# Mutating an antibody against a FeoA-like protein

The target is the ferrous iron transporter FeoA-like domain-containing protein from Verrucomicrobiota.

Target sequence, whose residues carry no prefix: MSPQPDLPTTLRKAQIGENLQLLQLDGEPAFCQRLREMGLCESVCLRKVSDGACLICLVRGVRLALSRRLADKIIVTSHSTNGAV

Starting antibody Fv, numbered sequentially along its heavy (H:) and light (L:) chains: VH: EVQLQESGPSLVKPSQTLSLTCSVTGDSVTGDYRSWIRKFPGNKLEYMGYIDRNGGTYYHPSLKSRISITRDTSKNQYYLQLNSVTTEDTATYYCASIQTAVWGAGTTVTVSS VL: DIVLTQSPATLSVTPGDSVSLSCRASQSIRFYLHWYQQKSHESPRLLIKYVNLLDSGIPSRFSGSGSGTDFTLSINSVETEDFGMYFCQQDKTKPWTFGGGTKLEIK

Predicted complex (target, then binder):
């Protein structure tokens, strides 16, 4: 049993309820800029709330609904030391 | 669809300044971190520095006294200036974008008298 | 500076072989390790970011593993277009550094 350290993943693949930190936005430049304007910028802390018809995440107290395609382009780590988003 | 292209001299004399241009298409030059990387003879790569989206710069400590990275948003270009070159600065120079990981084709610069 | 040591320096294989390329960091870089491919007369191409995340359009025969100081790039069933140079790169600690490369060549 060799623990793998927390490796980055996409927001789509992250576990529900997990506290996350945004590492990188993947995708076209204009698309990434729109995400930053919504508050999904590098280093921000967020929590994945649900993964149904759309993905819901909590960012600085605000719930955001994201498509699965958008969530595939958001690279996160599962080790946020904040605890609040 | 983002493309980068280096241009500049292929031969520079020692003690002169090496000046290179990177032309950006498919994105604004302010839309990513824009960097310069060089590859020495023998396949050693060195990350020289970058200019961030807000115009802030980072330089490799060994180059800090003689390197400058600037940009011109109206031409959609960014630039490398390396002062007081020696034969040890002979390399292939690449411009590259950090977030998109797009690289130019590279331009080989020889420093020789 | 963080030194990335790649081994072996050269790896000679036949198409269809599976291979592993090593990158070892002089101190922990956690998961801030990326892999690039550079074929002759081409610029480097990002293959894998953050240890194991394939970049868009990269074939699934490429994979990455490791953490901390020891990292591996694996190619399952090497194809003829895979021959060339492979570099690891870290962006955990400035100055950001590259490994010395591994040349993958036809046997």
């Amino acid at each position: 049993m060799s623990p793998q350290p927390d490796l980055p993943t996409t927001l789509r693949k992250a576990q529900i309820g997990e506290n996350l930190q945004l590492l990188q936005l993947d995708g076209e430049p204009a698309f990434c800029q729109r995400l930053r304007e919504m508050g999904l910028c590098e280093s921000v802390c967020l929590r994945k709330v649900s993964d149904g018809a759309c993905l819901i995440c909590l960012v600085r107290g605000v719930r955001l609904a994201l498509s699965r395609r958008l969530a595939d382009k958001i690279i996160v780590t599962s080790h946020s030391t904040n605890g609040a988003v | 669809e983002v493309q980068l292209q280096e241009s500049g001299p292929s031969l520079v004399k020692p003690s002169q300044t090496l000046s290179l241009t990177c032309s950006v298409t498919g994105d604004s030059v302010t839309g990513d971190y824009r960097s310069w990387i060089r590859k020495f003879p023998g396949n050693k790569l060195e990350y020289m520095g970058y200019i961030d989206r807000n115009g802030g710069t980072y330089y490799h400590p060994s180059l800090k006294s003689r390197i400058s990275i600037t940009r011109d948003t109206s031409k959609n270009q960014y630039y490398l200036q390396l002062n007081s070159v020696t034969t040890e600065d002979t390399a292939t120079y690449y411009c590259a974008s950090i977030q998109t990981a797009v690289w130019g084709a590279g331009t080989t610069v020889t420093v020789s008298s | 500076d963080i030194v990335l040591t790649q081994s072996p320096a050269t790896l000679s294989v036949t198409p269809g072989d599976s291979v592993s390329l090593s990158c070892r960091a002089s101190q922990s870089i956690r998961f801030y390790l990326h892999w690039y491919q550079q074929k002759s007369h081409e610029s480097p191409r990002l293959l894998i970011k953050y240890v194991n995340l394939l970049d868009s359009g990269i074939p699934s025969r490429f994979s990455g593993s490791g953490s901390g100081t020891d990292f591996t790039l694996s190619i399952n069933s090497v194809e003829t277009e895979d021959f060339g140079m492979y570099f690891c790169q870290q962006d955990k600690t400035k100055p950001w550094t590259f490994g010395g490369g591994t040349k993958l060549e036809i046997k």

All structures and binding outcomes here are computed, not measured.

## The light chain's CDR-L2

Q: What's the verdict on L:Tyr50Pro? The starting design has no reliable pose, so the tyrosine's contacts are unknown.

A: Unfavourable, with weaker predicted binding. The mutant cannot be placed either, so contacts offer no explanation. The starting design remains the parent, the best design so far.

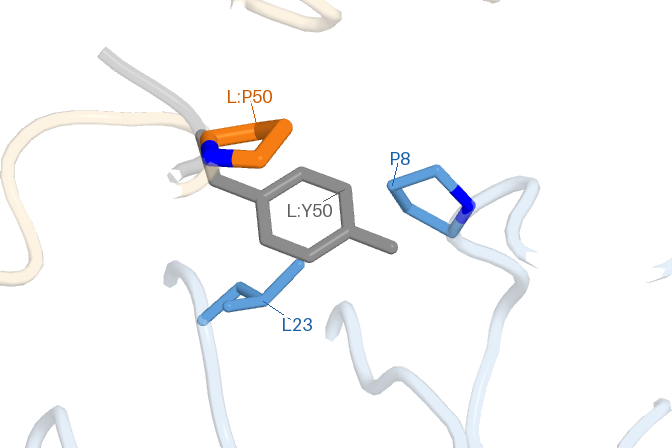
L:Tyr50Pro near Pro8 and Leu23, with the parent overlaid on the mutant's pose, the old side chain gray, the new orange and target residues blue. In every panel, a dashed line is a polar contact in that particular model; the text counts only contacts that most of the models share.

Q: If we introduce L:Asn52His, where contacts are likewise unknown, should we expect improvement?

A: Yes, a large improvement is expected, and this becomes the parent. A definite pose emerges, with L:His52 against Leu7 and hydrogen-bonded to the Pro8 backbone. Its ring probably anchors this target loop by combining packing with a polar bond.

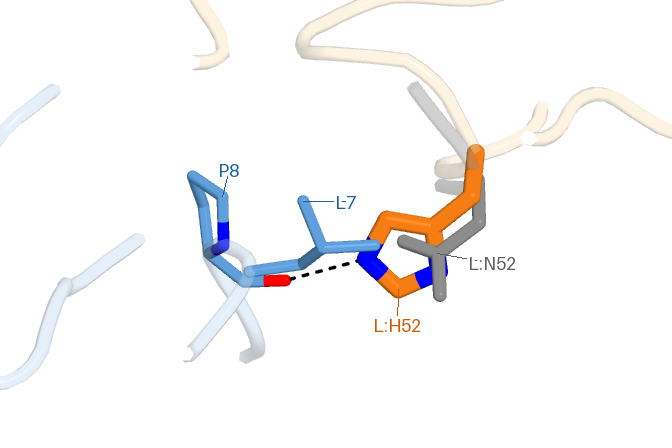
L:Asn52His beside Leu7 and Pro8.

## The heavy-chain loops, with CDR-L1 and CDR-L2

Q: Does H:Arg53Tyr/L:His52Asn push affinity up or down? H:Arg53 lies near the similarly charged Arg36, while L:His52 holds Leu7 and Pro8.

A: Sharply down, in the prediction. The pose becomes uncertain. Any relief of charge repulsion seems unable to offset losing the histidine, although the tyrosine's own effect is unknown.

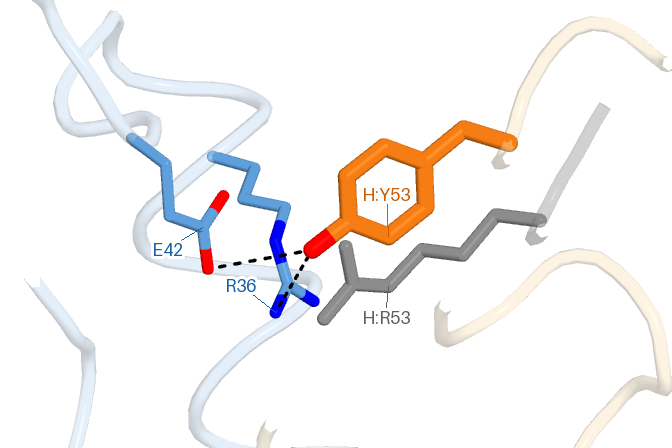
H:Arg53Tyr with Arg36 and Glu42.

Q: What's the verdict on H:Gln99Gly/L:Tyr32Leu? The glutamine's backbone hydrogen-bonds to Gln24, and the tyrosine grazes Leu23.

A: Very unfavourable, with much weaker predicted binding. No dependable pose remains. Glycine may loosen CDR-H3, or leucine may fit poorly beside Leu23.

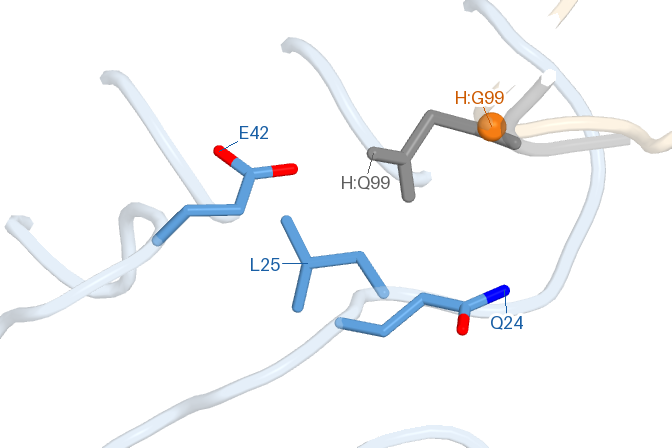
H:Gln99Gly with Gln24, Leu25 and Glu42.

Q: Should we expect H:Gly31Asn/H:Tyr33Ser to improve the binder? Neither original residue consistently touches the target.

A: Yes, improvement is expected, and both mutations pass into the parent. H:Asn31 brushes Pro29 and Gln33, while H:Ser33 finds no lasting partner. H:Gln99 gains a hydrogen bond to the Gly27 backbone and contact with Cys32, and H:Thr100 meets Pro29. The pair may act indirectly, letting CDR-H3 settle by the target's helix.

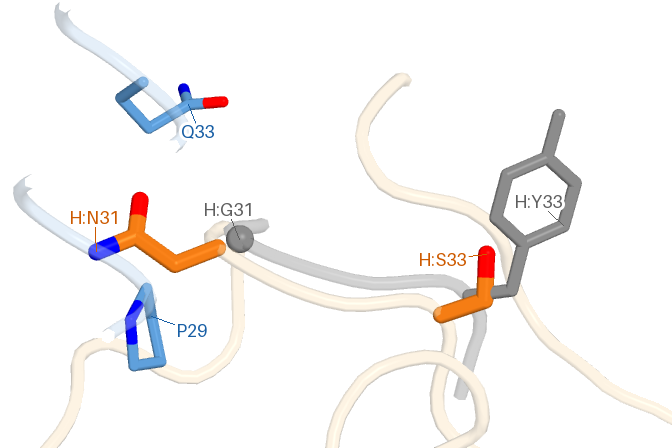
H:Gly31Asn/H:Tyr33Ser with Pro29 and Gln33.

## CDR-L1 and the surface around Leu23

Q: Which way does L:Phe31Tyr/L:Asp91Ser move affinity? The phenylalanine rests on Pro8, Leu23 and Thr77, and the aspartate has no regular contact.

A: Neither direction, the prediction suggests, so the parent stays. L:Tyr31 keeps Pro8 and Leu23 but not Thr77, L:Ser91 remains unengaged, and H:Gln99 leaves Cys32. One aromatic ring apparently does much the same job as the other.

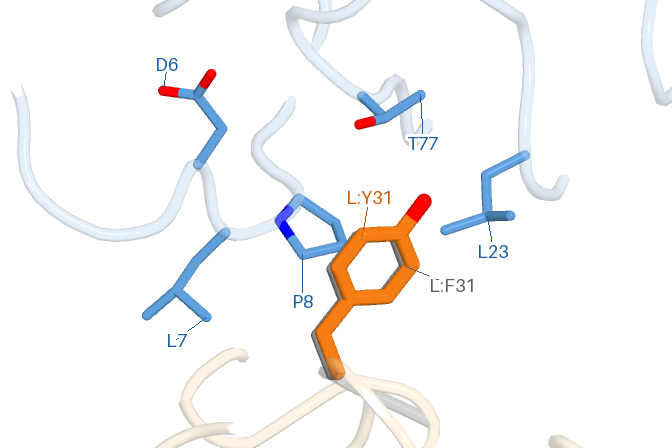
L:Phe31Tyr with Pro8, Leu23 and Thr77.

Q: What's the verdict on L:Arg30Leu/L:Phe31Asn? The arginine has no stable target partner, while the phenylalanine covers Pro8, Leu23 and Thr77.

A: Unfavourable, with far weaker modelled binding. The antibody has no convincing placement. Small, polar asparagine is probably a poor match for this largely nonpolar patch, though L:Leu30 may contribute.

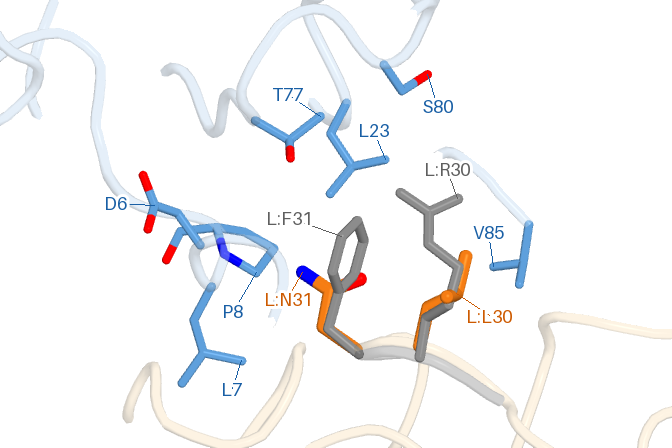
L:Arg30Leu/L:Phe31Asn overlaid on the parent's pose, near Asp6, Pro8, Leu23 and Thr77.

## CDR-H3 and the framework beside Asp26

Q: If we introduce H:Thr100Leu/L:Lys49His, should the binder improve? The threonine contacts Pro29, and the lysine forms a salt bridge with Asp26 while lying against Ile75.

A: No, expect a decline. L:His49 keeps Ile75 but loses the salt bridge, plausibly because histidine is shorter and mostly uncharged. H:Leu100 loses Pro29, and H:Gln99 trades Gly27, Cys32 and Arg36 for packing against Gln24. Either mutation could be responsible.

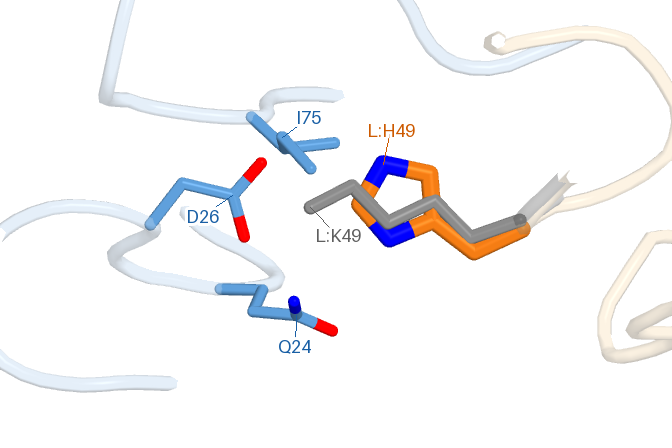
L:Lys49His with Gln24, Asp26 and Ile75.

Q: Does H:Gln99Asp/L:Lys49Ser raise or lower affinity? The glutamine touches Cys32 and hydrogen-bonds to Arg36 and the Gly27 backbone. The lysine engages Asp26 and Ile75.

A: Predicted affinity drops steeply. The pose is unresolved. Serine cannot replace the salt bridge, and aspartate, although opposite in charge to Arg36, lacks glutamine's reach and donor group. Both may matter.

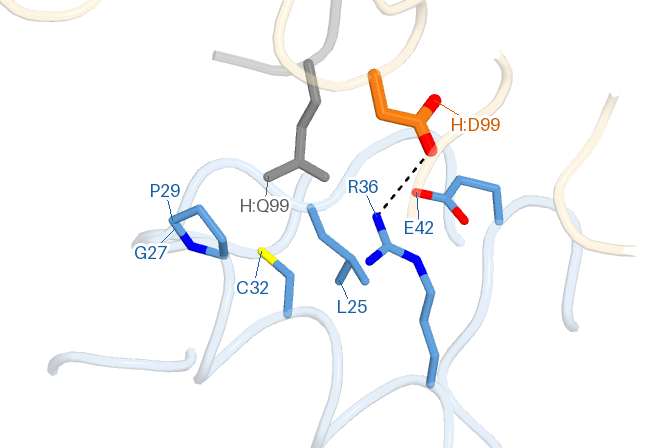
H:Gln99Asp with Gly27, Cys32 and Arg36.

## The helix and the patch around Pro8

Q: What's the verdict on H:Arg53Ser/L:Phe31Leu? The arginine lies against Arg36 despite their like charges and forms a salt bridge with Glu42. The phenylalanine meets Pro8, Leu23 and Thr77.

A: Strongly unfavourable for predicted binding. No clear pose survives. Shortening the arginine and removing the ring could each cost packing.

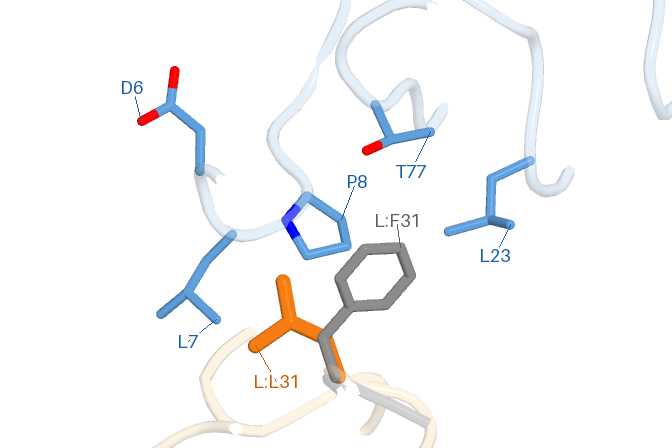
L:Phe31Leu overlaid on the parent's pose, near Pro8, Leu23 and Thr77.

Q: Should H:Asn31Phe/L:Phe31Leu improve the binder? The asparagine lightly touches Pro29 and Gln33, and the phenylalanine sits on the Pro8 patch.

A: No, expect a large decline. The mutant cannot be positioned reliably. Suspicion falls on the recurring leucine, though a bulky ring beside the helix might also interfere.

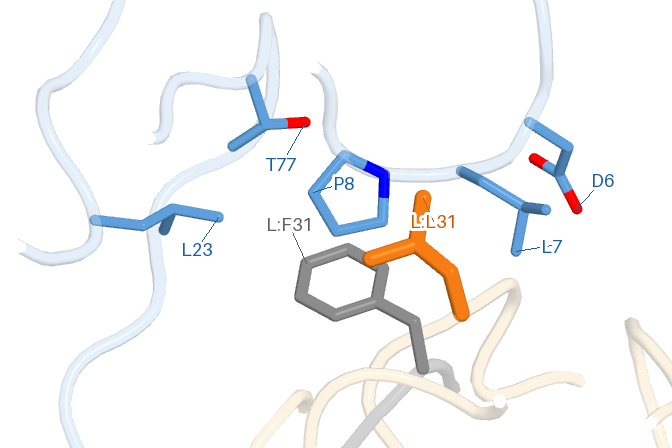
L:Phe31Leu with Pro8, Leu23 and Thr77.

Q: Does H:Asp27Glu/L:Tyr50Leu push affinity up or down? The aspartate contacts Pro29. The tyrosine nestles among Pro8, Leu23, Gln24 and Ile75, hydrogen-bonding to Gln24.

A: Far down, as modelled. L:Leu50 retains only Pro8, H:Glu27 and H:Val2 lose Pro29, and H:Arg53 loses its Arg36 packing and Glu42 salt bridge. Leucine probably underfills the tyrosine's site, but the glutamate may share the blame.

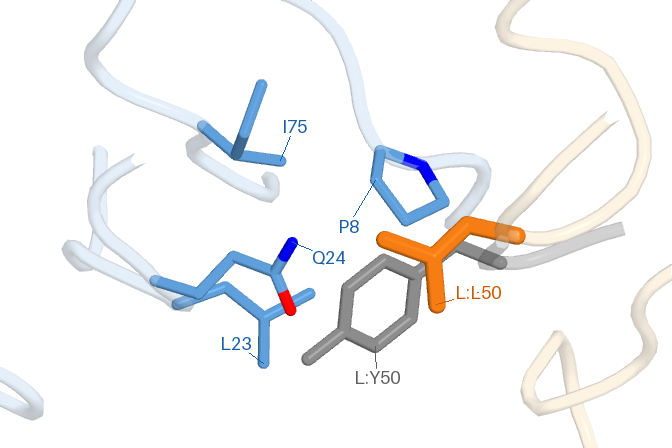
L:Tyr50Leu with Pro8, Leu23, Gln24 and Ile75.

Q: What's the verdict on L:Phe31Leu alone, replacing the ring that contacts Pro8, Leu23 and Thr77?

A: Unfavourable, with much weaker computed binding. This mutation suffices to leave the pose undefined, so its earlier partners cannot be judged. Hydrophobicity alone seems insufficient here, and the patch likely needs a broad, flat ring.

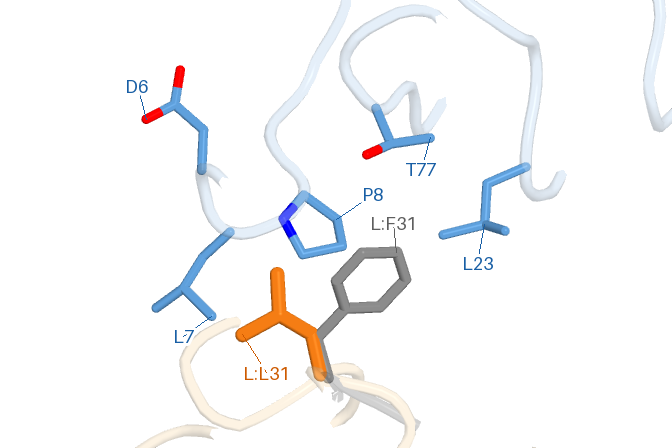
L:Phe31Leu superimposed on the parent's pose, beside Pro8, Leu23 and Thr77.

## CDR-L2 and its surrounding loops

Q: If we introduce L:His52Val/L:Lys92Leu, should we expect improvement? The histidine engages Leu7 and the Pro8 backbone, while the lysine has no persistent contact.

A: No, a steep decline is expected. L:Val52 still touches Leu7, but its side chain cannot hydrogen-bond, and L:Leu92 gains nothing. H:Gln99 loses Gly27 and Cys32, and L:Tyr32 loses Leu23. The histidine's bond may help align the wider interface.

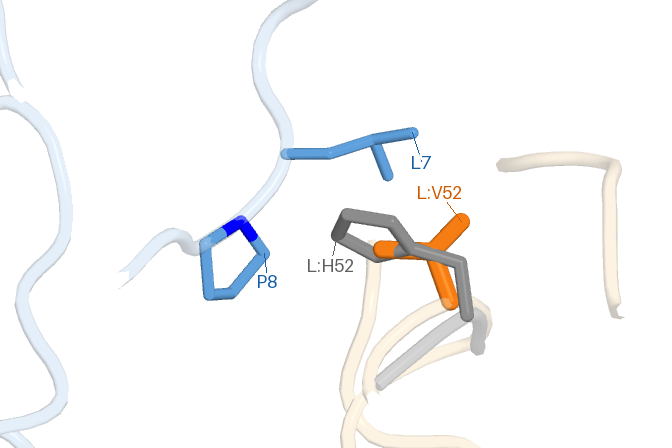
L:His52Val beside Leu7 and Pro8.

Q: Which way does H:Thr100Lys/L:Tyr50Trp move affinity? The threonine rests on Pro29, and the tyrosine contacts Pro8, Leu23, Gln24 and Ile75.

A: Down, by prediction. L:Trp50 preserves the Gln24 hydrogen bond and most of the packing, while H:Lys100 only skims Gly27 and Pro29. H:Gln99 again loses Gly27 and Cys32, and L:Tyr32 loses Leu23. Either larger side chain might nudge its neighbours out of position.

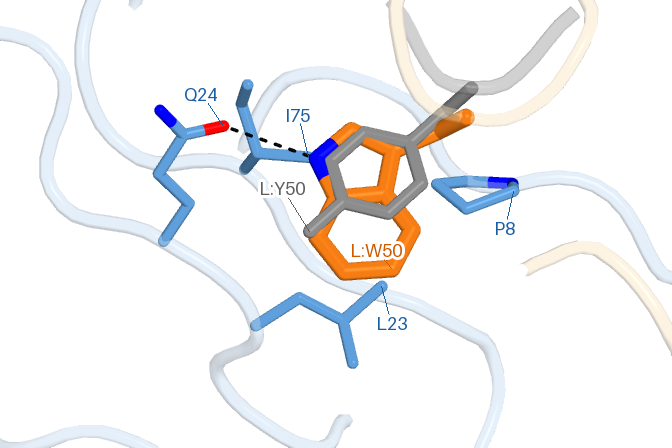
L:Tyr50Trp with Pro8, Leu23, Gln24 and Ile75.

Q: What's the verdict on L:Phe31Leu/L:Tyr50Phe? Both original rings touch Pro8 and Leu23, and the tyrosine hydrogen-bonds to Gln24.

A: Very unfavourable for predicted binding. There is no trustworthy pose. L:Phe31Leu does that by itself, so the value of the tyrosine's hydroxyl remains unknown.

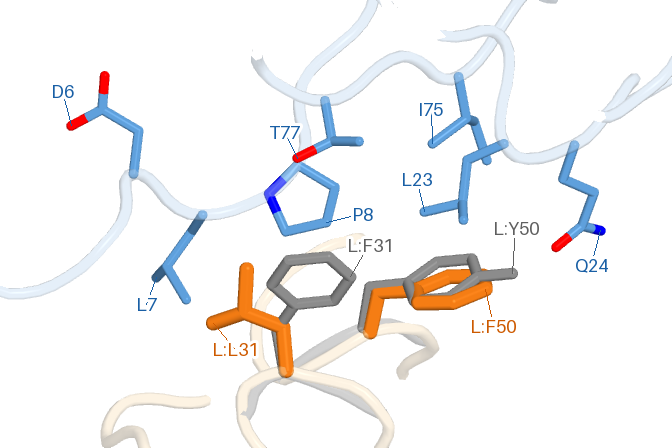
L:Phe31Leu/L:Tyr50Phe overlaid on the parent's pose, near Pro8, Leu23, Gln24 and Ile75.

Q: Should we expect H:Gln99Thr/L:Val51Phe to improve the binder? The glutamine reaches Gly27, Cys32 and Arg36, and the valine touches Leu7.

A: No, expect a large decline. H:Thr99 makes only a hydrogen bond from its backbone to Gln24, while L:Phe51 keeps Leu7. H:Thr100 loses Pro29 and L:Tyr32 loses Leu23. Asp6 gains a salt bridge with L:Arg30 and contact with L:Phe31, apparently too little to offset the losses at the helix.

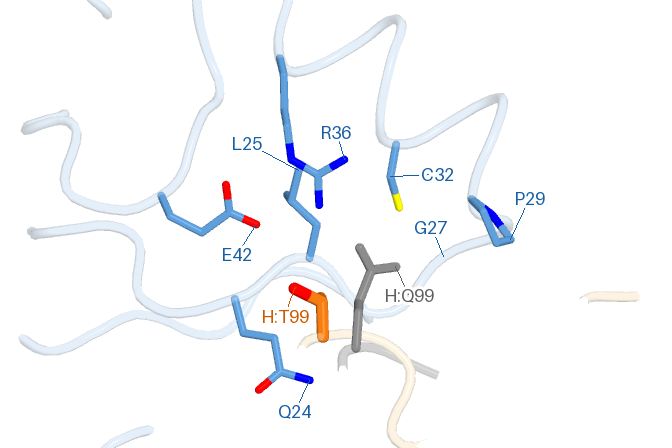
H:Gln99Thr with Gln24, Gly27, Cys32 and Arg36.

## CDR-H1 and CDR-L1

Q: Does H:Arg34Trp/L:Phe31Tyr push affinity up or down? The arginine has no sustained target contact, and the phenylalanine lies on Pro8, Leu23 and Thr77.

A: Up, in the prediction, and both mutations are kept. L:Tyr31 preserves that packing, while H:Trp34 has no steady partner. H:Asp27 hydrogen-bonds to the Ala30 backbone, though it nears the like-charged Glu28, and H:Val2 exchanges Pro29 for a backbone hydrogen bond to Glu28. H:Arg53 loses its Glu42 salt bridge, and H:Gln99 its Gly27 bond. Since an earlier mutant containing L:Tyr31 is neutral, tryptophan may be reshaping the heavy-chain loops, but neither mutation is tested alone.

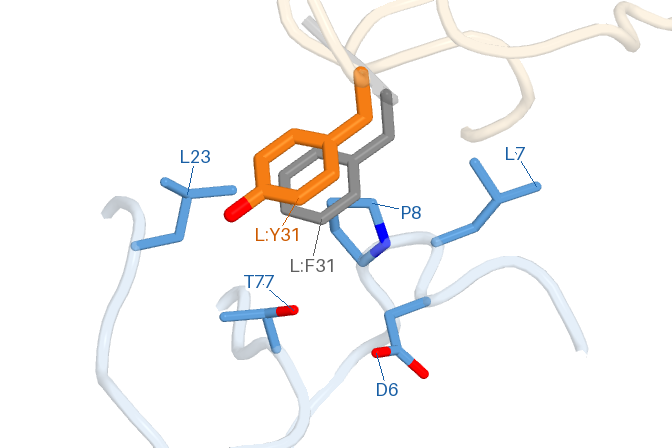
L:Phe31Tyr beside Pro8, Leu23 and Thr77.

## The whole interface

The best design carries H:Gly31Asn/H:Tyr33Ser/H:Arg34Trp/L:Phe31Tyr/L:Asn52His. Its interface is confidently modelled, and it is predicted to bind far better than the start.

Its sequence: VH: EVQLQESGPSLVKPSQTLSLTCSVTGDSVTNDSWSWIRKFPGNKLEYMGYIDRNGGTYYHPSLKSRISITRDTSKNQYYLQLNSVTTEDTATYYCASIQTAVWGAGTTVTVSS VL: DIVLTQSPATLSVTPGDSVSLSCRASQSIRYYLHWYQQKSHESPRLLIKYVHLLDSGIPSRFSGSGSGTDFTLSINSVETEDFGMYFCQQDKTKPWTFGGGTKLEIK

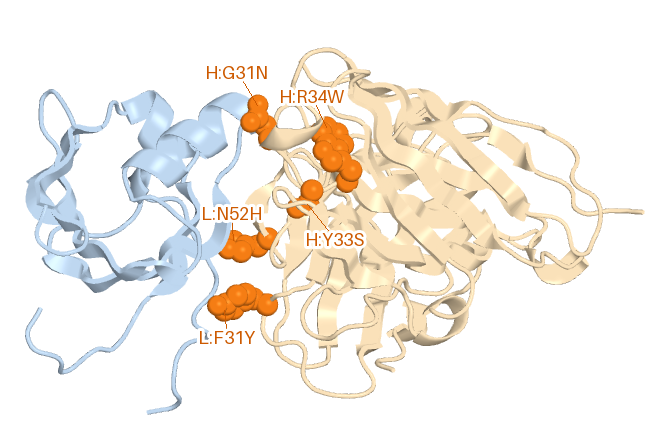
The whole complex, with the target pale blue, the binder pale orange and side chains that differ from the start as orange spheres.

On the light chain, the predictions favour rings against the surface formed by Leu7, Pro8, Leu23, Ile75 and Thr77. The clearest cases are L:His52, which both packs and hydrogen-bonds, and phenylalanine or tyrosine at L:31. They also favour keeping L:Tyr50 beside Gln24 and, on evidence from paired mutations, the long, positive L:Lys49 opposite Asp26.

On the heavy chain, they favour H:Gln99, whose long, neutral side chain reaches the Leu25 backbone, Pro29, Cys32 and Arg36 in the best design, and compact H:Thr100 against Glu28 and Pro29. H:Asn31 lies against the helix, while H:Ser33 and H:Trp34 may shape the loops indirectly. All these heavy-chain preferences rest on paired mutations.

The predictions argue against leucine at L:31, proline at L:50 and asparagine at L:52. Less directly, they discourage other nonaromatic residues at those positions, shorter side chains at H:99 or L:49, and larger ones at H:100.